Engineer: The target is a THUMP-like domain-containing protein from Propionibacteriaceae: MAAPQAFVYEPDGAVVRAGLTDELARLLRADRLDAHAAYLTAPHHLPTPFAEAFAVSEVLPFDEKALRAWVRERGVGTLEIKKRGLDVDPAALRRRLKPKGRAAATLILTPSPSGALALVCSRA

The starting binder is a nanobody, numbered sequentially along its chain: QVQLQESGGGLVQAGGSLRLTCALSERISSKFYLGWFRQPPGKEREFVASLYVPNGIPHYTDSVKGRFTISRDNAENTLYLQMNSLKTEDTAVYYCAAGNYSSGGDPEYWEYWGQGTQVTVSS

Folding the sequences together gives this model.
């Protein structure tokens, strides 16, 4: 397992259901972010049909106060929220974060050994 | 024992330049965020700049954008703040810091701190 690197991969659902996430990690030379959620991370971008890749620009704690402050500071209005392995409703969270700005952003929510994280990303 | 150590502060005239240096222990060099904060006289500590180590993307507070540059030398385990076009308003104790989160510049989310170096900008 590794802390977030420059890229995060979301394995295709079929890969996860087939139990092939660790094989995909080996192919990508990537590591799991957490033992219980199917996100992978690496310092490099390797295109693959088996996962969607995201470039990480910021790492935030999964803390609603911190996320609301970040939304305001960065002027985020169009907010996509993705998650695995956390008991959170993305649509309800998005409404509570009140994204009213002009910028677009994607958050990936994931557990990790150091606690739940919110990764600010863009599709690679 | 010392995890982060600032140096390079001093007295400089307005319009001048100064380069701050922060020596990092190997323990700190694994953190994903390195940054600079400052505490002006009689004010709370405030965010200046941060660097997301894995991709080198910097962030700056608006008042220093275009004048200050944050950078890192991996070989020397050193963080820098190049400060150009200094103003009297830049007078403060400057702190380097490290952590795993940007947190919008909120100091409570930064885990490790230096002891500070004084920068005084005279008119």
């Amino acid at each position: 397992m590794a802390a977030p690197q420059a890229f995060v991969y979301e394995p295709d659902g079929a890969v996860v259901r087939a139990g092939l996430t660790d094989e995909l990690a080996r192919l990508l030379r990537a590591d799991r972010l957490d033992a219980h959620a199917a996100y992978l991370t690496a310092p490099h971008h390797l295109p693959t049909p088996f996962a969607e890749a995201f470039a990480v620009s910021e790492v935030l704690p999964f803390d609603e106060k911190a996320l609301r402050a970040w939304v305001r500071e960065r002027g985020v209005g169009t907010l996509e929220i993705k998650k695995r392995g956390l008991d959170v409703d993305p649509a309800a969270l998005r409404r509570r974060l009140k994204p009213k700005g002009r910028a677009a952003a994607t958050l990936i929510l994931t557990p990790s050994p150091s606690g739940a994280l919110a990764l600010v990303c863009s599709r690679a | 024992q010392v995890q982060l150590q600032e140096s390079g502060g001093g007295l400089v005239q307005a319009g001048g330049s100064l380069r701050l240096t922060c020596a990092l222990s190997e323990r700190i060099s694994s953190k994903f965020y390195l940054g600079w904060f400052r505490q002006p006289p009689g004010k709370e500590r405030e965010f200046v700049a941060s660097l997301y180590v894995p991709n080198g993307i910097p962030h700056y507070t608006d008042s220093v954008k275009g004048r200050f540059t944050i950078s890192r030398d991996n070989a020397e385990n050193t963080l820098y703040l190049q400060m150009n076009s200094l103003k009297t308003e830049d007078t403060a104790v400057y702190y380097c810091a490290a952590g795993n989160y940007s947190s919008g510049g909120d100091p409570e989310y930064w885990e490790y701190w230096g002891q500070g170096t004084q920068v005084t900008v005279s008119s």

Analyst: All structures and effects on binding here are model predictions, not measurements.

Engineer: The first trial is Y101T, in the binder's CDR3. Would it hurt the grip on the target?

Analyst: Yes, it is predicted to weaken binding. The binder's Tyr101 rests against target Val59, Leu60, Pro61 and Leu117, a hydrophobic patch that suits a broad ring. Threonine is probably too short to cover it, and the variant has no reliable pose. The starting design remains the reference.

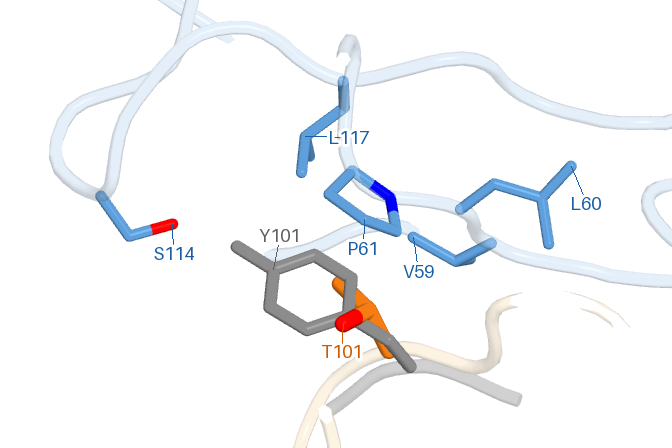
Y101T beside target Val59, Leu60, Pro61 and Leu117, with the old side chain gray, the new one orange and the target's residues blue. Throughout, dashed lines are the polar contacts of just the one model drawn; only those that persist from model to model count as bonds in the text.

Engineer: Which direction does affinity move with Y52V/S103D?

Analyst: Downward, in the prediction. In CDR2, the binder's Tyr52 hydrogen-bonds to the backbone of target Pro4 and lies against Val56 and Val59, while binder Ser103 only grazes target Leu60. Losing the ring or putting a charge near that leucine could each be costly, but without a dependable pose I cannot tell which matters.

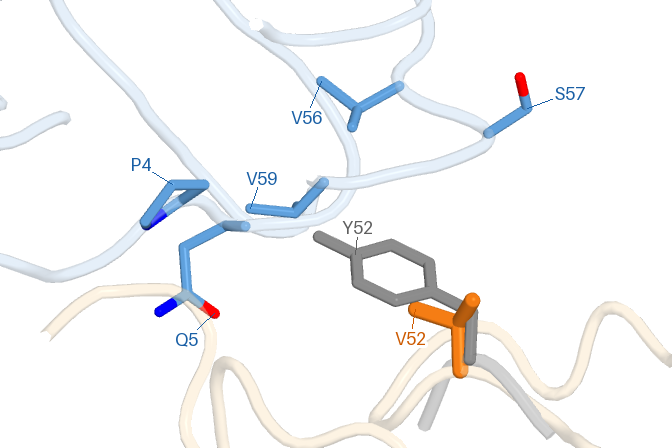
Y52V laid onto the earlier design's pose, near target Pro4, Val56 and Val59.

Engineer: Would ordering F32G/Y101H give me a better binder than I have now?

Analyst: No, a worse one is expected. Glycine removes the CDR1 ring that sits against target Ala3 and Pro4, and histidine offers the patch around target Leu60 a smaller, more polar ring. Either may contribute, and the placement of this variant is uncertain.

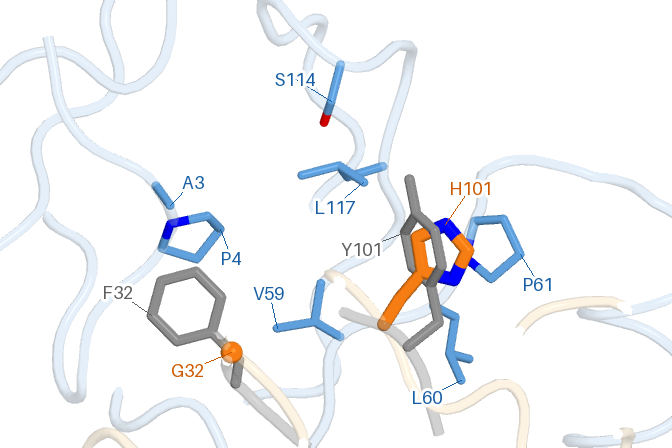
F32G/Y101H with target Ala3, Pro4, Val59, Leu60, Pro61 and Leu117.

Engineer: Is the F32V version a better binder than the reference?

Analyst: Yes, it is predicted to be better, and it becomes the reference. Valine only brushes target Ala3 and Pro4, where phenylalanine packed, and binder Tyr101 loses its contact with target Val59. However, binder Tyr52 gains a hydrogen bond to the backbone of target Gln5. Perhaps the smaller side chain lets the neighbouring loops settle differently.

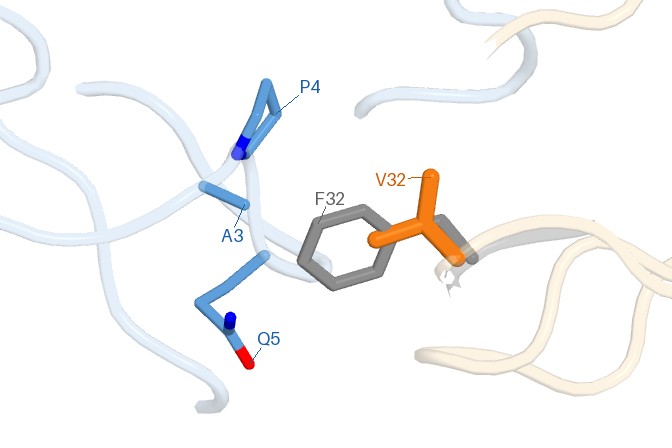
F32V beside target Ala3, Pro4 and Gln5.

Engineer: Is binding worse or better with Y33R/S102L?

Analyst: Far worse, by prediction, with no credible pose. The binder's Tyr33 and Ser102 both hydrogen-bond to the backbone of target Val59, and Ser102 also bonds to target Glu58. Leucine has no hydroxyl to offer, and arginine puts a long, charged chain where a ring lay against Val59. Either could disturb this anchor.

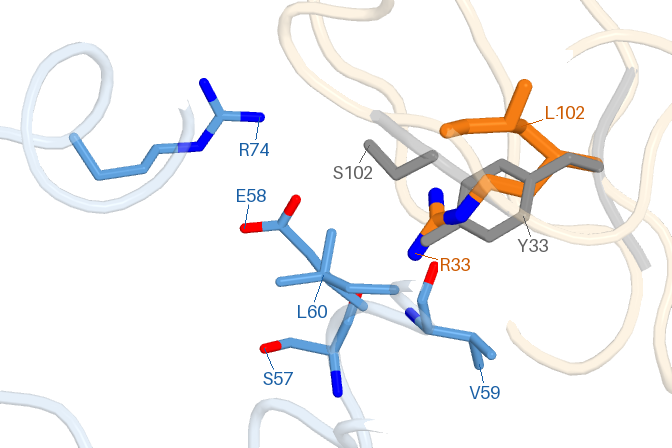
Y33R/S102L laid onto the earlier design's pose, around target Glu58, Val59 and Leu60.

Engineer: Would Y52W hurt the binder's grip?

Analyst: Yes, it should weaken predicted binding severely. The binder's Tyr52 fits between the target's Pro4 and Gln5 on one hand and Val56 and Val59 on the other. Tryptophan may be too bulky for that space, though there is no trustworthy pose to confirm it.

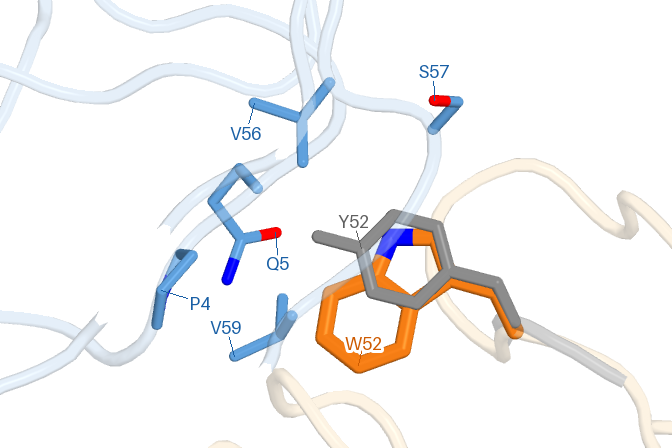
Y52W laid onto the earlier design's pose, among target Pro4, Gln5, Val56 and Val59.

Engineer: Which way does affinity move with Y52F/P54V/Y101P?

Analyst: Sharply downward in the model, which finds no convincing pose. The binder loses the Tyr52 hydroxyl, the rigid Pro54 that rests on target Gln5, and Tyr101, which here covers target Leu60, Pro61 and Leu117 and bonds to the Ser114 backbone. Proline could also distort CDR3, but this trial cannot apportion the blame.

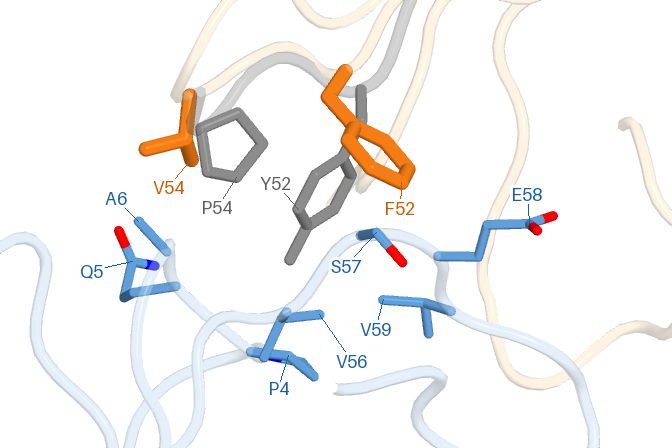
Y52F and P54V laid onto the earlier design's pose, near target Pro4, Gln5, Val56 and Val59.

Engineer: Would ordering V32M/Y109N get me a better binder?

Analyst: No, a much worse one is predicted. Methionine lengthens a side chain that only skims target Ala3 and Pro4. Asparagine replaces the binder's Tyr109, which leans on target Pro61 and hydrogen-bonds to Asp63. The variant cannot be placed reliably, so the cause stays open.

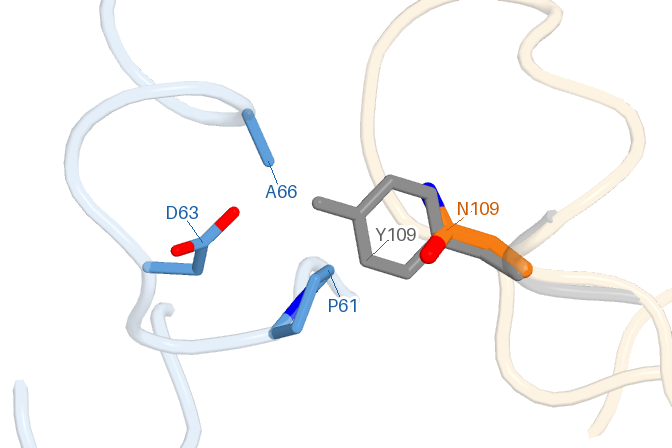
Y109N laid onto the earlier design's pose, near target Pro61, Asp63 and Ala66.

Engineer: Does the Y52E version bind better than the reference?

Analyst: No, it is expected to be far poorer, and its pose is unresolved. Glutamate trades the ring for a negative charge beside target Val56 and Val59. Burying a carboxylate against those hydrophobic side chains is likely to be expensive.

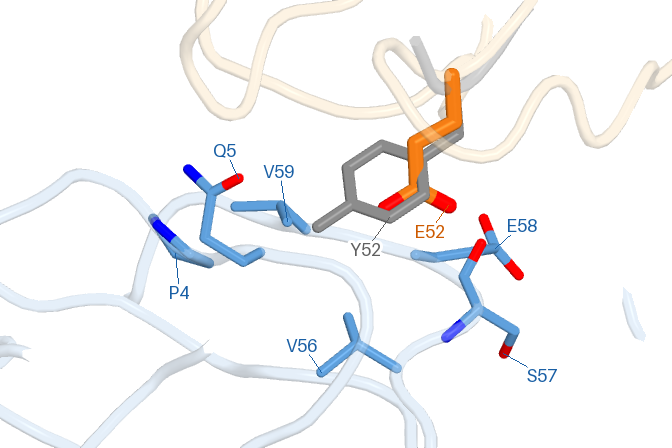
Y52E laid onto the earlier design's pose, near target Val56, Glu58 and Val59.

Engineer: Is binding worse or better with Y52F alone?

Analyst: Better, according to the model, so this is the new reference. Binder Phe52 gives up the hydrogen bonds to the backbone of target Pro4 and Gln5, but keeps Val56 and Val59 and adds Ser57. The ring's fit seems to matter more than the hydroxyl. The earlier triple replacement therefore probably suffered from P54V, Y101P or the combination.

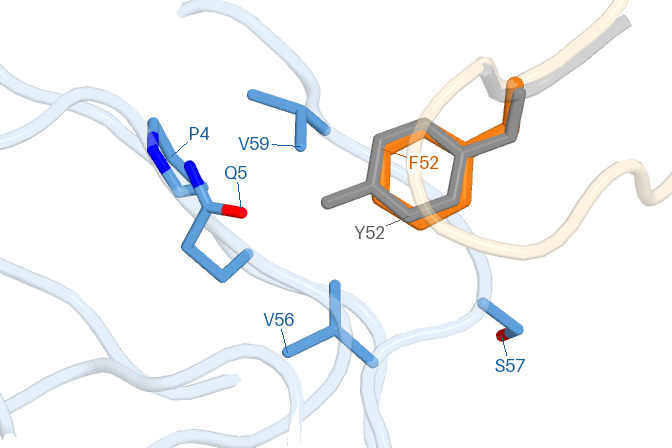
Y52F with target Pro4, Gln5, Val56, Ser57 and Val59.

Engineer: Would S103M/G104W hurt the grip?

Analyst: No, it is predicted to improve it, and both replacements enter the reference. In CDR3, Ser103 and Gly104 hardly reached the target. Now Met103 packs against target Ala66 and Trp104 against Arg74, both helical residues, and an indole is a good partner for arginine. Binder Ser102 also gains packing on target Glu58, although Tyr33 and Ile57 lose theirs on target Val59 and Ser57. The added reach plausibly explains the gain, but neither replacement is isolated.

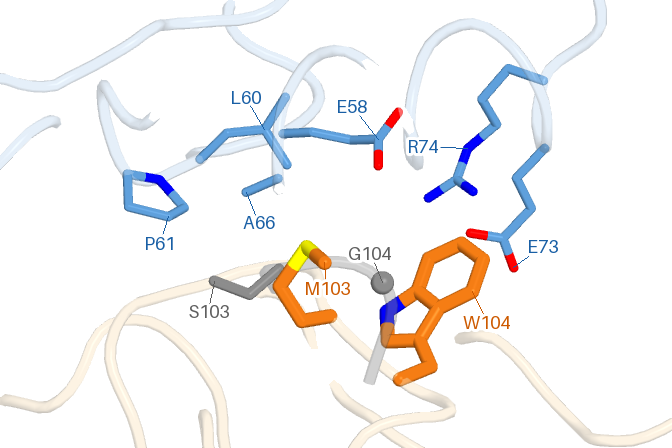
S103M/G104W beside target Pro61, Ala66, Glu73 and Arg74.

Engineer: Where does affinity go with V32L/Y33H?

Analyst: Upward, as computed, and the pair is carried forward. Binder Val32 by now rests on target Val59, and leucine reaches Pro4 as well. His33 keeps tyrosine's hydrogen bond to the Val59 backbone and adds packing on target Glu58 and Val59. In CDR2, Asn55 picks up target Ala6, while Ile57 and His59 pick up Ser57. Together the replacements appear to seat the binder more snugly along the strand.

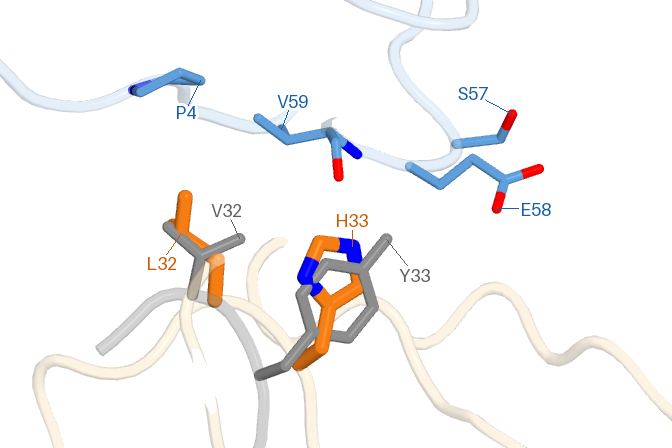
V32L/Y33H with target Pro4, Ser57, Glu58 and Val59.

Engineer: Would ordering F52S/Y101H give me a better binder?

Analyst: No, the prediction is much worse, without a dependable pose. Serine removes the ring from target Val56, Ser57 and Val59, while histidine replaces the tyrosine covering target Val59, Leu60, Pro61 and Leu117. Both reduce hydrophobic coverage, which likely accounts for the drop.

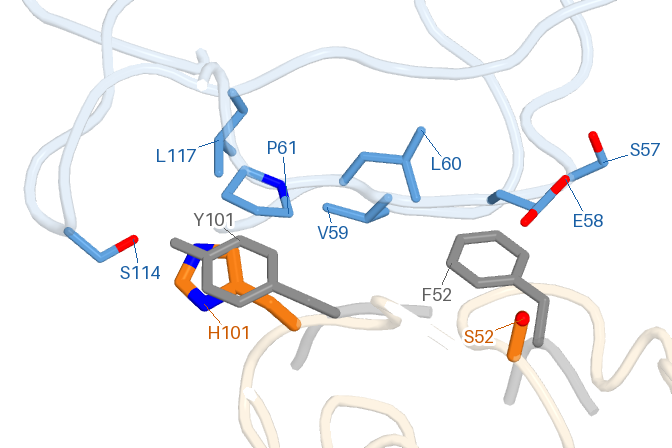
F52S/Y101H near target Ser57, Val59, Leu60, Pro61 and Leu117.

Engineer: Is the L32N/Y101L version better than the reference?

Analyst: No, it is modelled as a far poorer binder. The polar Asn32 only grazes target Ala3, Pro4 and Val59, and Leu101 retains just Pro61 from the tyrosine's patch. Other contacts shift, including a new hydrogen bond from binder His59 to target Arg74, but they apparently do not compensate. Hydrophobicity alone may not be enough at position 101, though the asparagine clouds that inference.

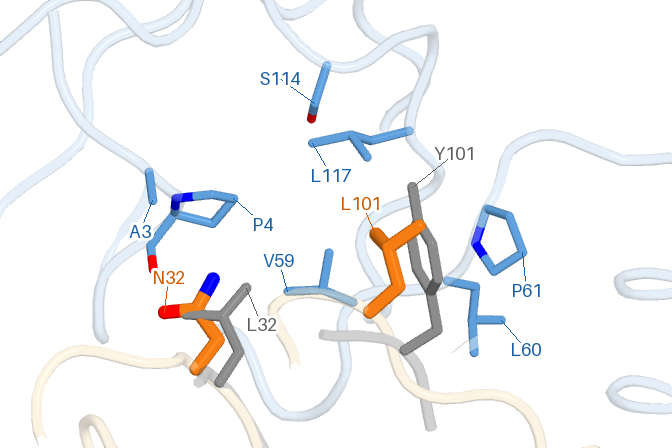
L32N/Y101L with target Ala3, Pro4, Val59, Leu60, Pro61 and Leu117.

Engineer: Is binding worse or better with K31V/H59Q/Y109E?

Analyst: Better in the prediction, and all three join the reference. Binder position 31 has no steady target contact before or after. Gln59 keeps histidine's contact with target Glu58 but loses Ser57, and Glu109 lets go of target Pro61. Elsewhere, binder Phe52 gains target Gln5, Pro54 gains Ala6 and Trp104 gains Glu73. The replaced residues' own contacts do not explain the improvement, so it may be indirect.

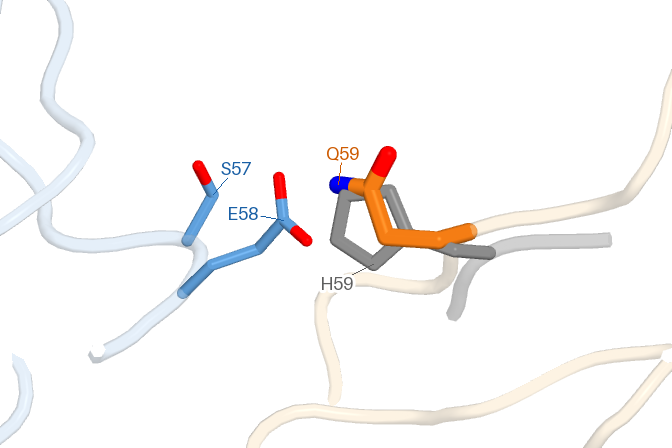
H59Q beside target Ser57 and Glu58.

Engineer: Would H33Y hurt the binder's grip?

Analyst: Yes, predicted binding weakens greatly. Tyrosine keeps the hydrogen bond to the backbone of target Val59 but loses histidine's packing on Glu58 and Val59. Binder Phe52, Asn55 and Ile57 also lose target Gln5, Ala6 and Ser57, respectively. Tyrosine served in earlier references, but in this setting the smaller ring seems to let CDR2 sit closer.

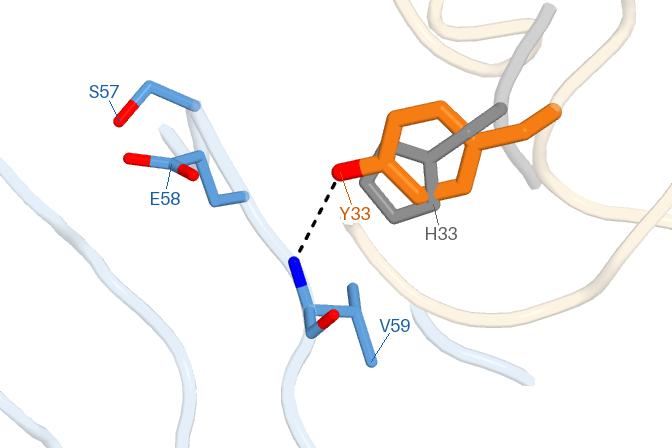
H33Y beside target Ser57, Glu58 and Val59.

Engineer: Which design comes out best overall?

Analyst: The one carrying K31V/F32L/Y33H/Y52F/H59Q/S103M/G104W/Y109E. It is predicted to bind far better than the start, with a confidently modelled interface.

Its sequence is: QVQLQESGGGLVQAGGSLRLTCALSERISSVLHLGWFRQPPGKEREFVASLFVPNGIPQYTDSVKGRFTISRDNAENTLYLQMNSLKTEDTAVYYCAAGNYSMWGDPEEWEYWGQGTQVTVSS

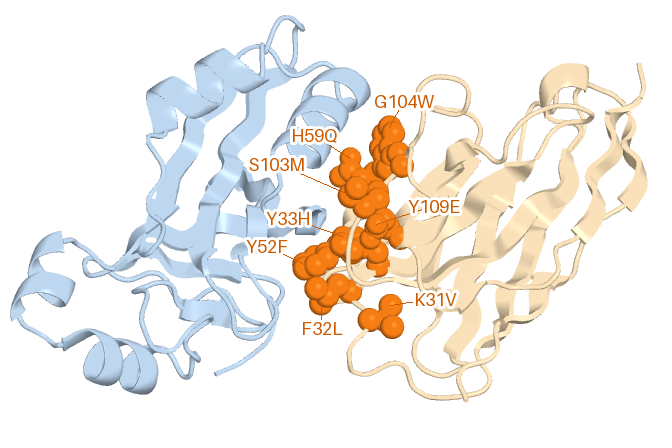
The whole final complex, with the target pale blue, the binder pale orange and the side chains that differ from the start as orange spheres.

Engineer: So what does this target want from a binder?

Analyst: The predictions favor a close fit along the target strand from Val56 to Pro61. Binder His33 and Ser102 hydrogen-bond to the backbone of target Val59, and Asn55 to that of Val56, while Ser102 also bonds to target Glu58 and Arg74. Around them, the favored side chains are phenylalanine at binder position 52, tyrosine at 101 over the patch that includes target Leu117, and a moderate aliphatic residue such as leucine at 32. Large, mostly nonpolar residues at 103 and 104, favored as a pair, extend the interface to target Ala66, Glu73 and Arg74.

The predictions argue against tryptophan or glutamate at binder position 52, and against restoring tyrosine at 33 in the final design. Every variant that replaced Tyr101, or put a small residue at 52, also fared worse, although most carried other replacements too.